The starting design is a nanobody of 118 residues, directed at an enoyl-CoA hydratase from Pseudomonadota. Every structure here is a computed model, and every reported effect rests on a computed assessment of the interface, with nothing measured.

Target sequence: MEFAKYETIRFERRDRVLTVIFNQPEKLNSFIERSHTELSTVFSDVAEDPESDIIVVTGSGRAFSAGGDILGMQRLRDTPVEFYKGIREAKKVVYSLLDCDKPVVAKVNGDAIGLGATVALFCDVVIATEEARLADPHNNVGLIAGDGGQIIWPQLIGYARAKHHLFTGEKINGKRAAEIGLIHAAVPAAELDAAVDAYVDRLSRLPAQSLRWTKATVNIPLKQLAHALMDVGMSYEGLASMTTADHGEAIKAFAEKRQPKFVGR

Starting nanobody: QVKLEESGGGLVQAGGSLRLSCAASGSILFIKVMGWFRQAPGKEREFVADIEVDDGSTYYADSVKGRFTIYRDNYKNTVYLQMNSLKPEDTAVYYCNAFDDLTKDAYWGQGTQVTVSS

A model of the two together, with the target as the first chain:
Amino acid sequence: MEFAKYETIRFERRDRVLTVIFNQPEKLNSFIERSHTELSTVFSDVAEDPESDIIVVTGSGRAFSAGGDILGMQRLRDTPVEFYKGIREAKKVVYSLLDCDKPVVAKVNGDAIGLGATVALFCDVVIATEEARLADPHNNVGLIAGDGGQIIWPQLIGYARAKHHLFTGEKINGKRAAEIGLIHAAVPAAELDAAVDAYVDRLSRLPAQSLRWTKATVNIPLKQLAHALMDVGMSYEGLASMTTADHGEAIKAFAEKRQPKFVGR
Amino acid sequence: QVKLEESGGGLVQAGGSLRLSCAASGSILFIKVMGWFRQAPGKEREFVADIEVDDGSTYYADSVKGRFTIYRDNYKNTVYLQMNSLKPEDTAVYYCNAFDDLTKDAYWGQGTQVTVSS
């Protein structure tokens, strides 16, 4: 399969391993407009690729992905049809990662923030640099992690730790993330390529169909949970951004490079 | 709108040094990262190095690590790339780049030629 339609994502092949590379390093691999749309289709397309058995996902440049666009949420208040399109795309990102029956290994080369963290954490195996930071800062701007963070963080580290991170937006580096089970492993930055290659080579020596069916069956409860929670999560995220004074204050304070003054409504 | 003005390119012998500079002006309040990309003839533009404006952290492509140093003068909003131990494969047009975290726009300079002769 050729991926010529993708402008913001680059692909590399090694044997039966397909590497998906977020390739706007000049934008820290942010998911906005075209790249958000491409993210919503890429995992369905790689699932159907007959030339690969294992998928690796990584970012080019310093970051894995800086996530989505705070200003885009404000513009969507005035254009509800476009907001609905964004919801459909956000759901496709989560559903397509869960529905892909190939093992997906996240190679977290740098910071993974918001939707960037969500994409990394919905991958099957996450290997990060020790210094890479994961966070979901939706709450810092009067939103919630309704695009998947509210699902995946508690499933990986339990409700107490997940609520801490989702309330505060506090960043967690790869070393600590591995210690508490948020990710599979963390290594020094210089060792990341080798560690991922070794893991992928180990998977390549296993029966490909058994790996696929293992993922498909293990994912069933998580897919059921995602189908139960994505619409309500996206509705609260949208409702909060469209109706609260505090979300408006967060945007204004960010634009003015000052601390926001929240009033609880 | 961000304007990037580059300088410092030129011809140099292998093993030599050059320093590129890039001055940013205009609506620069939300610039999060400034850095350098390069493009050799017939090749795609590739990342070289960048520096985060707020905390000064730097990141380098493997091909230049240990030879190139990026640093910033906050008062002048100018980023420098010190290129040491230059090799013929470093020959390229070097582009300054800036990323605005508010608008999610990337801005580019006009490019400056670096030529390393053997």

Residues are numbered sequentially along each chain, without an antibody numbering scheme. In CDR1, the nanobody's L29 and F30 lie against the target's F254–K257 stretch, while K32 and V33 meet target L28. In CDR2, D50 forms a salt bridge with target R62, S57 makes a backbone hydrogen bond to it, and Y59 rests on target G61 and R62, hydrogen-bonding to the G61 backbone.

In CDR3, F99 covers target K27 and L28, L102 meets F254, K104 reaches I32 and D69, and A106 touches E26 and K27. Framework residues F37 and W108 also lean on target E26, and the nanobody's D62 sits near the like charge of target D193.

Substitutions always refer to the nanobody. Each variant is built on the incumbent, the best design so far, and compared with it.

## Variant 1: positions 101 and 104

The D101E + K104H variant is predicted to bind the target less well. The longer glutamate settles against target F254, which aspartate only grazed, and histidine keeps the lysine's contacts with target I32 and D69. Losing a positive charge beside D69 could be a cost, but the contacts do not explain the decline. The starting design stays the incumbent.

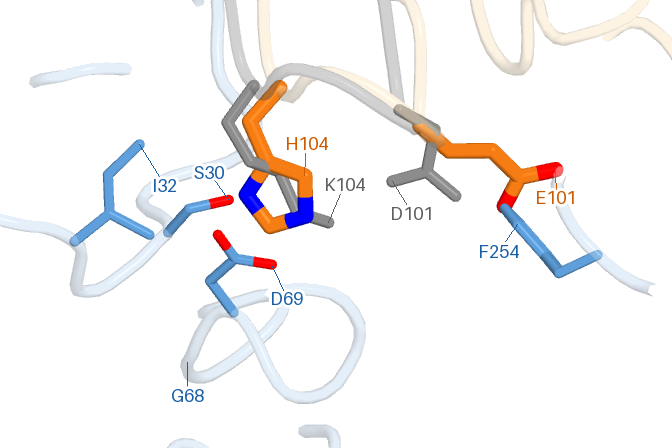
K104H and D101E near target I32, D69 and F254, with old side chains in gray, new ones in orange and target residues in blue. Here and below, any dashes link polar atoms that lie close in one sampled model; a bond that most other predictions lack is treated as absent in the text.

## Variant 2: positions 50, 52 and 59

Taken together, D50T + E52Q + Y59R are predicted to disfavor binding strongly. The model finds no reliable placement for the nanobody, so new contacts cannot be read. Two acids near target R62 become neutral, including its salt-bridge partner, and the ring that lay against it becomes another arginine. Poorer charge complementarity is a plausible cause, and the variant is dropped.

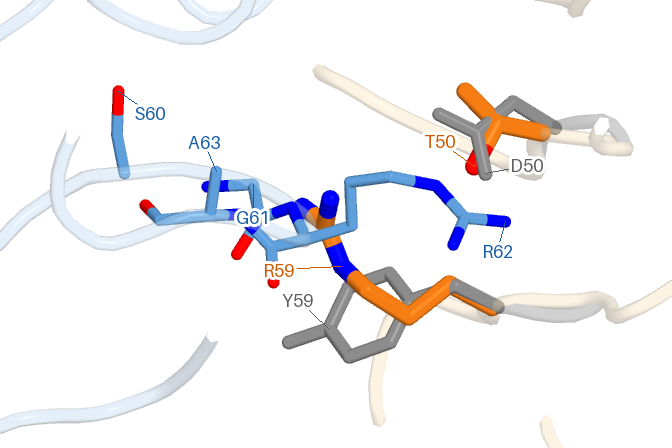
Y59R and D50T near target G61 and R62, with the variant overlaid on the earlier design's pose.

## Variant 3: positions 50, 52 and 59

Carrying D50N + E52D + Y59I, the modelled complex appears far less stable than the incumbent. Its arrangement is again uncertain. Asparagine has aspartate's size without the charge, and isoleucine cannot offer tyrosine's hydrogen bond to target G61. The shorter acid retained at 52 does not appear to compensate, and nothing is kept.

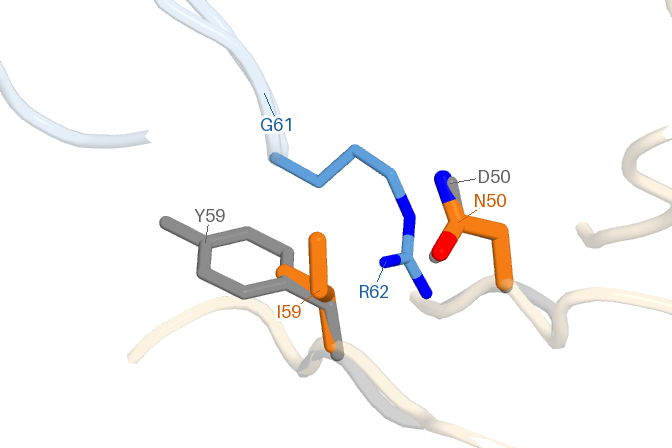
Y59I and D50N beside target G61 and R62, superimposed on the earlier design's pose.

## Variant 4: positions 30, 50 and 99

The F30V + D50Q + F99D mutant is expected to bind far less avidly than the incumbent. No trustworthy pose emerges. The substitutions remove the ring against target F254, A255 and K257, the charge paired with R62, and the ring over K27 and L28. With several patches disturbed at once, the blame cannot be assigned, and the variant is set aside.

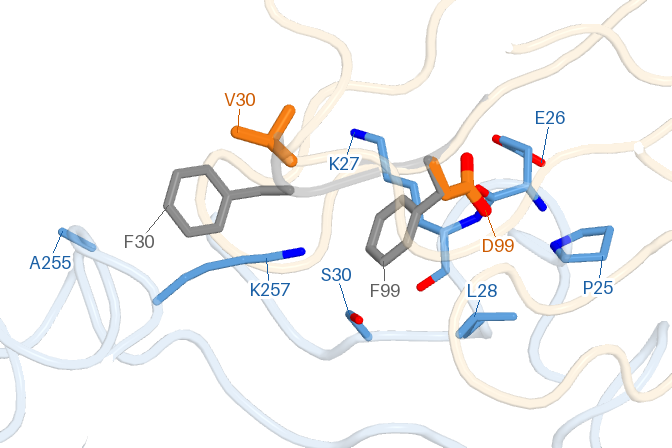
F30V and F99D with target K27, L28, A255 and K257, shown on the earlier design's pose.

## Variant 5: positions 29, 99 and 101

When L29R + F99Y + D101E are introduced, predicted binding improves. Arginine preserves leucine's contact and backbone hydrogen bond with target K257 and adds a hydrogen bond to the E256 backbone. Tyrosine still covers target K27 and L28, while its hydroxyl allows a bond to target S30. E101 again lies against target F254.

Each substitution extends an existing contact, which may explain the gain, although none is tested alone. This variant becomes the incumbent.

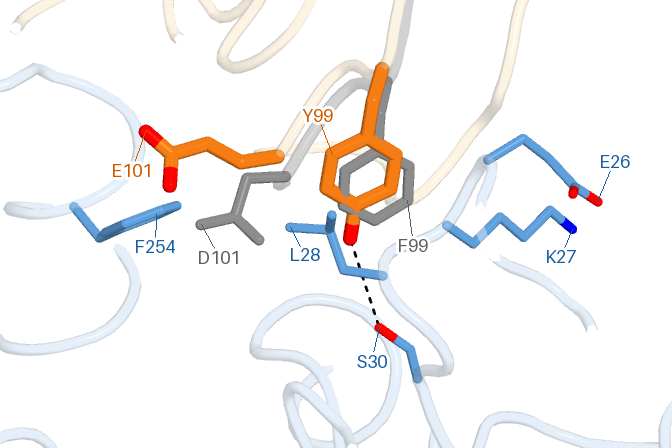
F99Y and D101E near target K27, L28, S30 and F254.

## Variant 6: positions 30 and 55

The F30N + D55E variant is predicted to bind better. Asparagine only brushes target F254, A255 and K257, where the ring had rested on A255 and K257. E55 faintly reaches target R133 from a position that had no steady contact.

Elsewhere, the nanobody's D54 gains a salt bridge with target K257, while Y99 loses its bond to target S30. Removing the ring may let the lysine reach D54, so the benefit could be indirect. Both substitutions are carried forward.

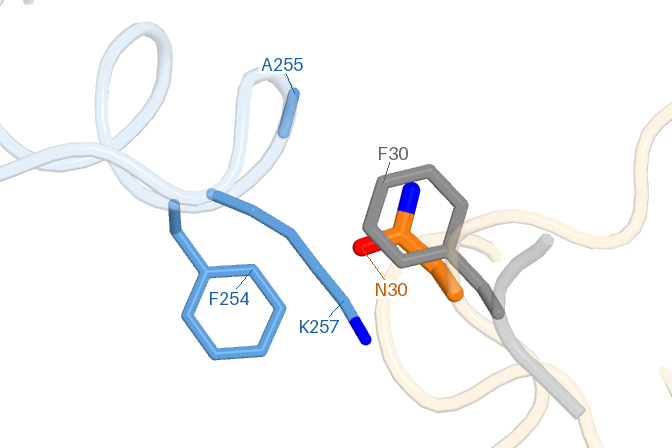
F30N beside target F254, A255 and K257.

## Variant 7: positions 30, 50 and 101

As a group, N30Y + D50F + E101G are computed to disfavor binding heavily. The model cannot place the nanobody with confidence. A bulky, uncharged ring replaces the partner of target R62, glycine removes the side chain that met target F254, and a ring returns to position 30. Any of these could contribute, and the incumbent stands.

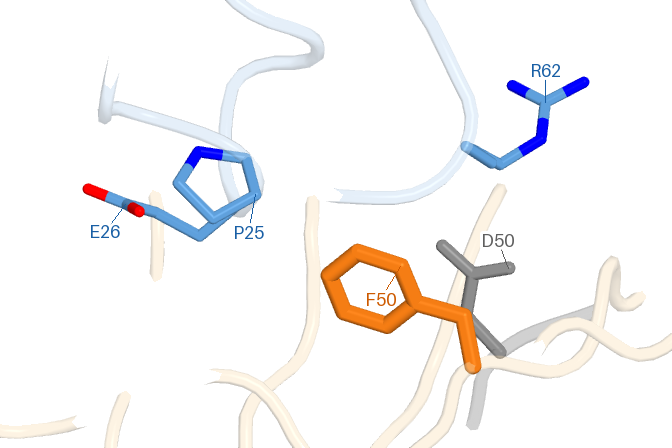
D50F with target P25, E26 and R62.

## Variant 8: positions 50 and 99

With D50A + Y99R, the modelled complex appears much less stable. Its geometry is unresolved. Alanine cannot pair with target R62, and arginine puts a flexible positive side chain where a flat ring lay on target K27 and L28. Repulsion from K27 may compound the lost salt bridge. Neither substitution is kept.

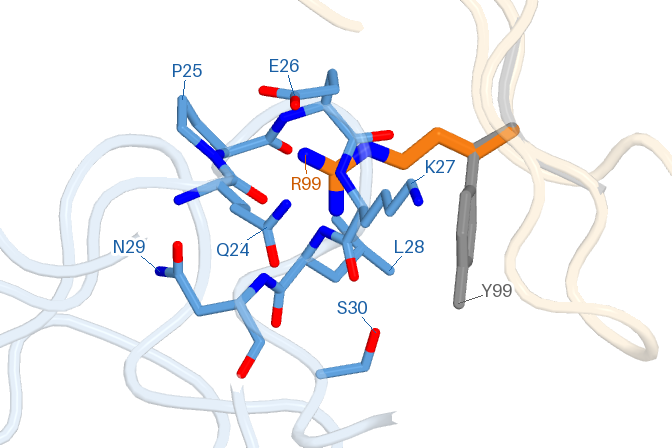
Y99R near target K27, L28 and S30, with the variant laid over the earlier design's pose.

## Variant 9: positions 50, 101 and 104

The D50S + E101V + K104R mutant is expected to bind much less avidly. Here the contacts can be read: serine hydrogen-bonds to target R62 in place of the salt bridge, and valine still meets target F254. Arginine leaves target D69, lying against S30, I32 and I70 and bonding to the G68 backbone.

The nanobody's F47 gains contact with target G61 and Y99 recovers its bond to S30, but K32 loses target L28. The new hydrogen bonds seem unable to make up for what is lost, perhaps chiefly the charge pair. The incumbent is unchanged.

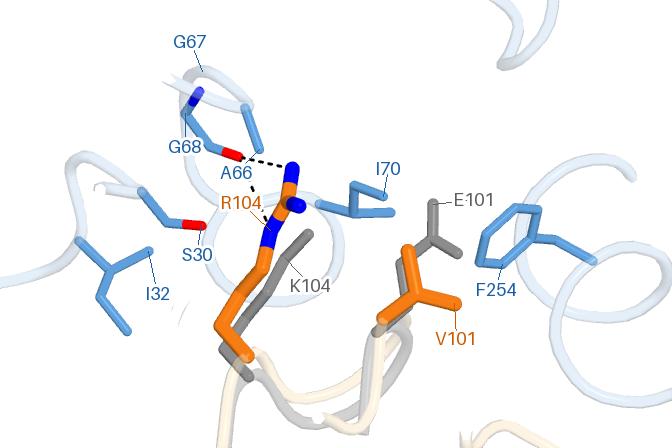
K104R and E101V among target S30, I32, G68, I70 and F254.

## Variant 10: positions 29, 52 and 104

Introducing R29K + E52L + K104H improves predicted binding. Lysine keeps the contact and backbone hydrogen bond with target K257 and also rests against E256. Leucine lies along target R62 as glutamate did, and its nonpolar surface may suit the arginine's hydrocarbon stem. Histidine retains target I32 and D69 and adds a hydrogen bond to D69. Y99 regains its bond to target S30, while A106 loses E26.

K104H also appeared in variant 1 without the D69 bond, so its value may depend on its surroundings. All three substitutions enter the incumbent.

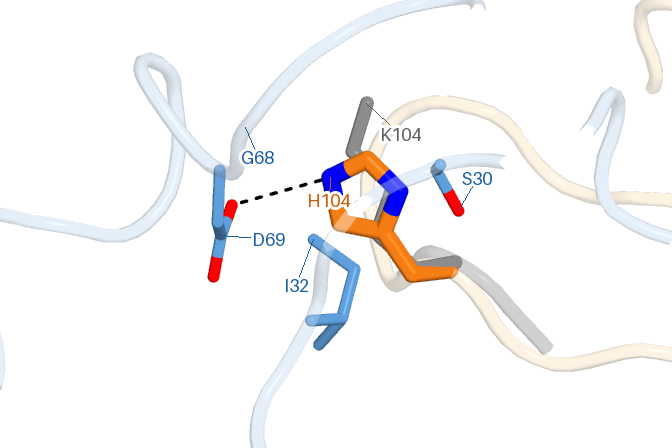
K104H with target S30, I32, G68 and D69.

## Variant 11: positions 50, 57 and 59

The D50R + S57R + Y59D variant is predicted to bind far worse. No dependable pose is found. Arginines replace both the salt-bridge partner of target R62 and the serine bonded to it, which likely creates repulsion. The acid at 59 offers no apparent rescue and removes the ring over target G61. The variant is discarded.

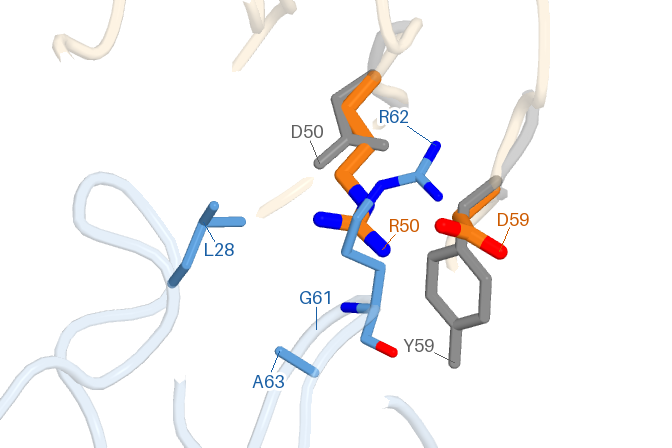
D50R and Y59D near target G61 and R62, overlaid on the earlier design's pose.

## Variant 12: positions 30 and 104

Together, N30D + H104F are predicted to disfavor binding sharply. Aspartate, like asparagine, only skims target A255 and K257. Phenylalanine still meets target I32 and D69 and makes a backbone hydrogen bond to K27, but its ring cannot hydrogen-bond to D69.

The nanobody's F47 picks up target G61, while K29 stops resting on E256 and K257 and V33 loses L28. The cost may lie in the missing D69 bond, the loosened CDR1, or both. The incumbent remains.

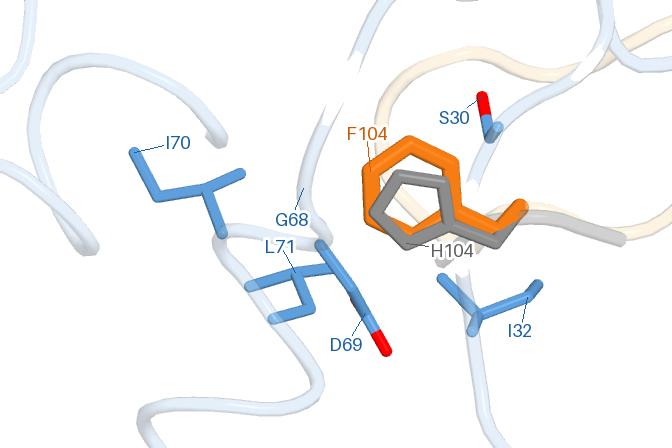
H104F near target I32, G68, D69 and I70.

## Variant 13: positions 59 and 99

Carrying Y59R + Y99L, the modelled complex appears far less stable. Its pose is uncertain even though D50 is intact. One lost tyrosine covered target G61 and R62, and the other covered E26 and K27, each also making a hydrogen bond. This suggests that the acid at 50 cannot hold the interface without aromatic support. Both tyrosines stay.

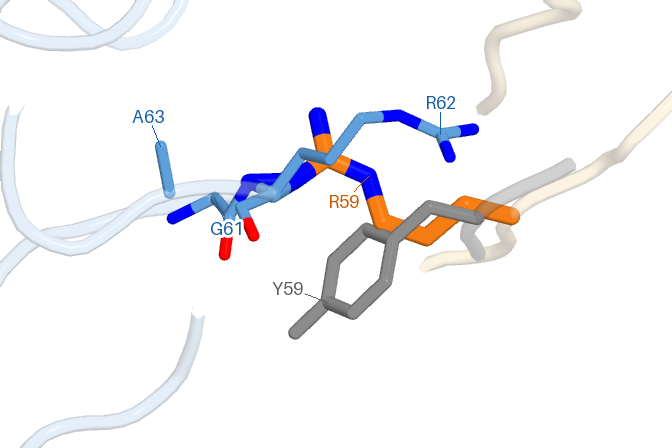
Y59R beside target G61, R62 and A63.

## Variant 14: positions 29, 54 and 105

The K29L + D54E + D105A mutant is expected to bind about as avidly as the incumbent. Leucine still touches target K257 but gives up E256 and the backbone hydrogen bond. E54 loses the salt bridge to K257, and position 105 has no steady contact before or after. These interactions may be dispensable, or their loss may be offset in ways the contacts do not show. The incumbent is retained.

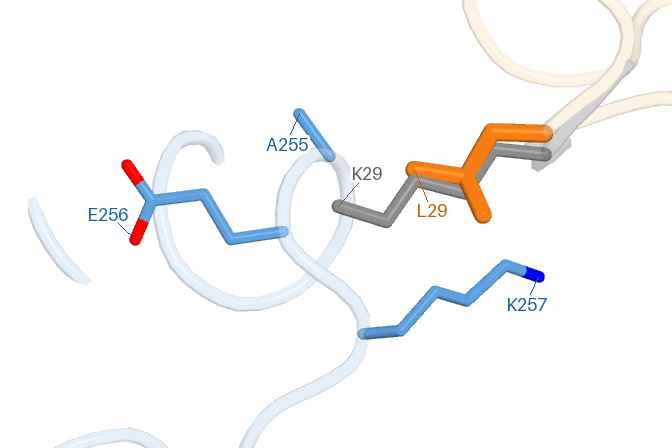
K29L with target A255, E256 and K257.

## Variant 15: positions 52 and 57

When L52E + S57D are introduced, predicted binding weakens. E52 lies against target R62 and forms a salt bridge with it, while D57 keeps the backbone hydrogen bond. A106 regains target E26, but Y99 loses its bond to S30. Crowding more acids around an arginine already paired with D50 may cost more in repulsion and lost hydration than it returns. The variant is not kept.

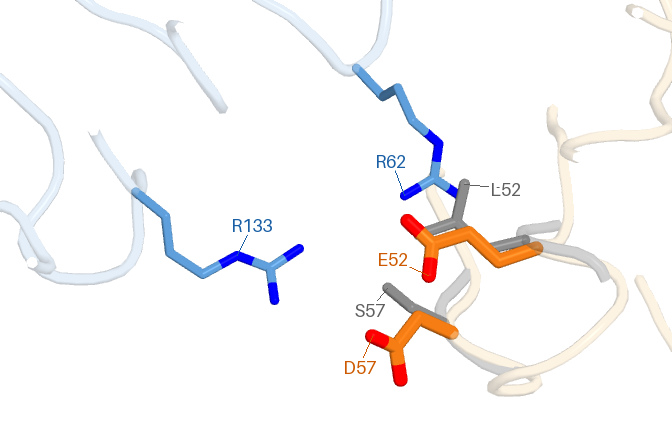
L52E and S57D near target R62 and R133.

## Variant 16: positions 57 and 99

The S57A + Y99F variant is predicted to bind worse. Alanine preserves the bond to target R62, which runs through the backbone. Phenylalanine covers target E26, K27 and L28 but cannot bond to S30, and A106 again reaches E26. Each substitution removes a hydroxyl; the tyrosine's is the likelier loss because it had a visible partner. The incumbent holds.

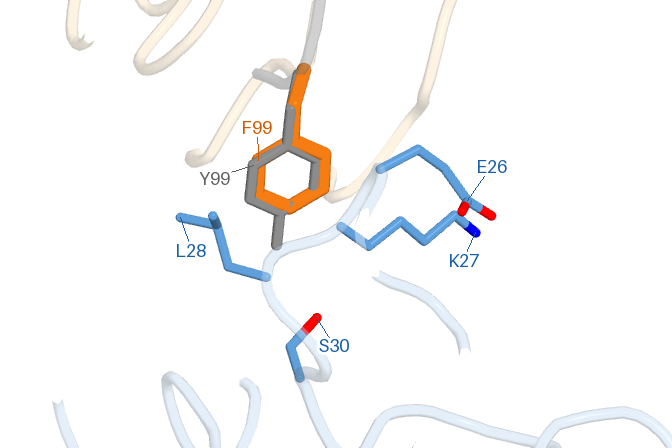
Y99F against target E26, K27, L28 and S30.

## Variant 17: positions 29, 52 and 99

In combination, K29L + L52N + Y99F are computed to disfavor binding. Leucine rests on target E256 and K257 without the backbone hydrogen bond, and asparagine scarcely reaches R62. Phenylalanine covers target K27 and L28 but lacks the S30 bond.

The nanobody's N30 gains a hydrogen bond to the target's A255 backbone, N97 meets E26, and E101 replaces D54 as the salt-bridge partner of K257. However, K32 and V33 both lose target L28. Weaker nonpolar contact may outweigh the gains, and the variant is dropped.

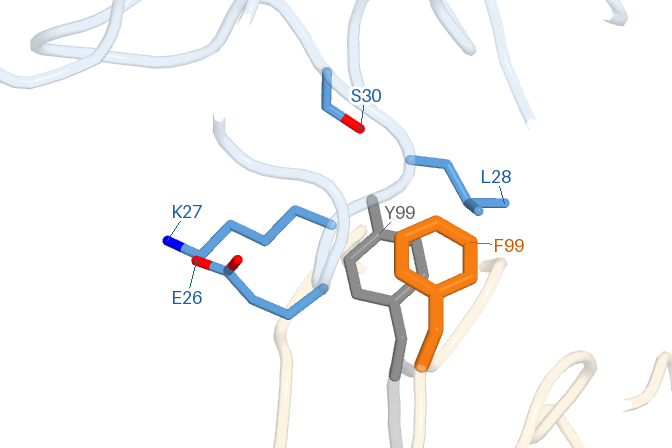
Y99F with target E26, K27, L28 and S30.

## The resulting design

The best design overall is variant 10, which differs from the start by L29K + F30N + E52L + D55E + F99Y + D101E + K104H. It is predicted to bind far better than the starting nanobody, and its interface is modelled with confidence.

Final nanobody: QVKLEESGGGLVQAGGSLRLSCAASGSIKNIKVMGWFRQAPGKEREFVADILVDEGSTYYADSVKGRFTIYRDNYKNTVYLQMNSLKPEDTAVYYCNAYDELTHDAYWGQGTQVTVSS

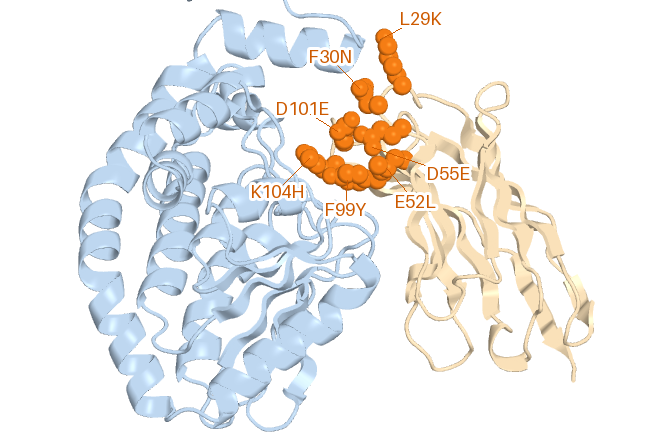
The whole final complex, with the target in pale blue, the nanobody in pale orange and the side chains that differ from the start as orange spheres.

## What the predictions favor

Around target G61 and R62, the predictions favor aspartate at 50 and tyrosine at 59. Every variant replacing either fares far worse, though always alongside other substitutions. Leucine suits position 52, while the contact at 57 runs through the backbone. Added arginines and a crowd of extra acids are both best avoided here.

Along target P25–S30, they favor a ring at 99, preferably tyrosine, supported by K32, V33, F37 and W108. Its bond to S30 may help but is not essential, since variant 6 improves without it. Variants with a charged or aliphatic residue at 99 all lose a reliable pose. Beside target I32 and D69, the favored residue at 104 is a histidine able to hydrogen-bond to the acid.

At target F254–K257, the favored design places E101 and L102 against F254, with lysine at 29, a small neutral polar residue at 30 and aspartate at 54. Positions 29 and 54 appear more tolerant than the rest. Because substitutions are always tested in groups, these preferences are inferences, and the best supported is to preserve the acid at 50 and the rings at 59 and 99 while refining the contacts around them.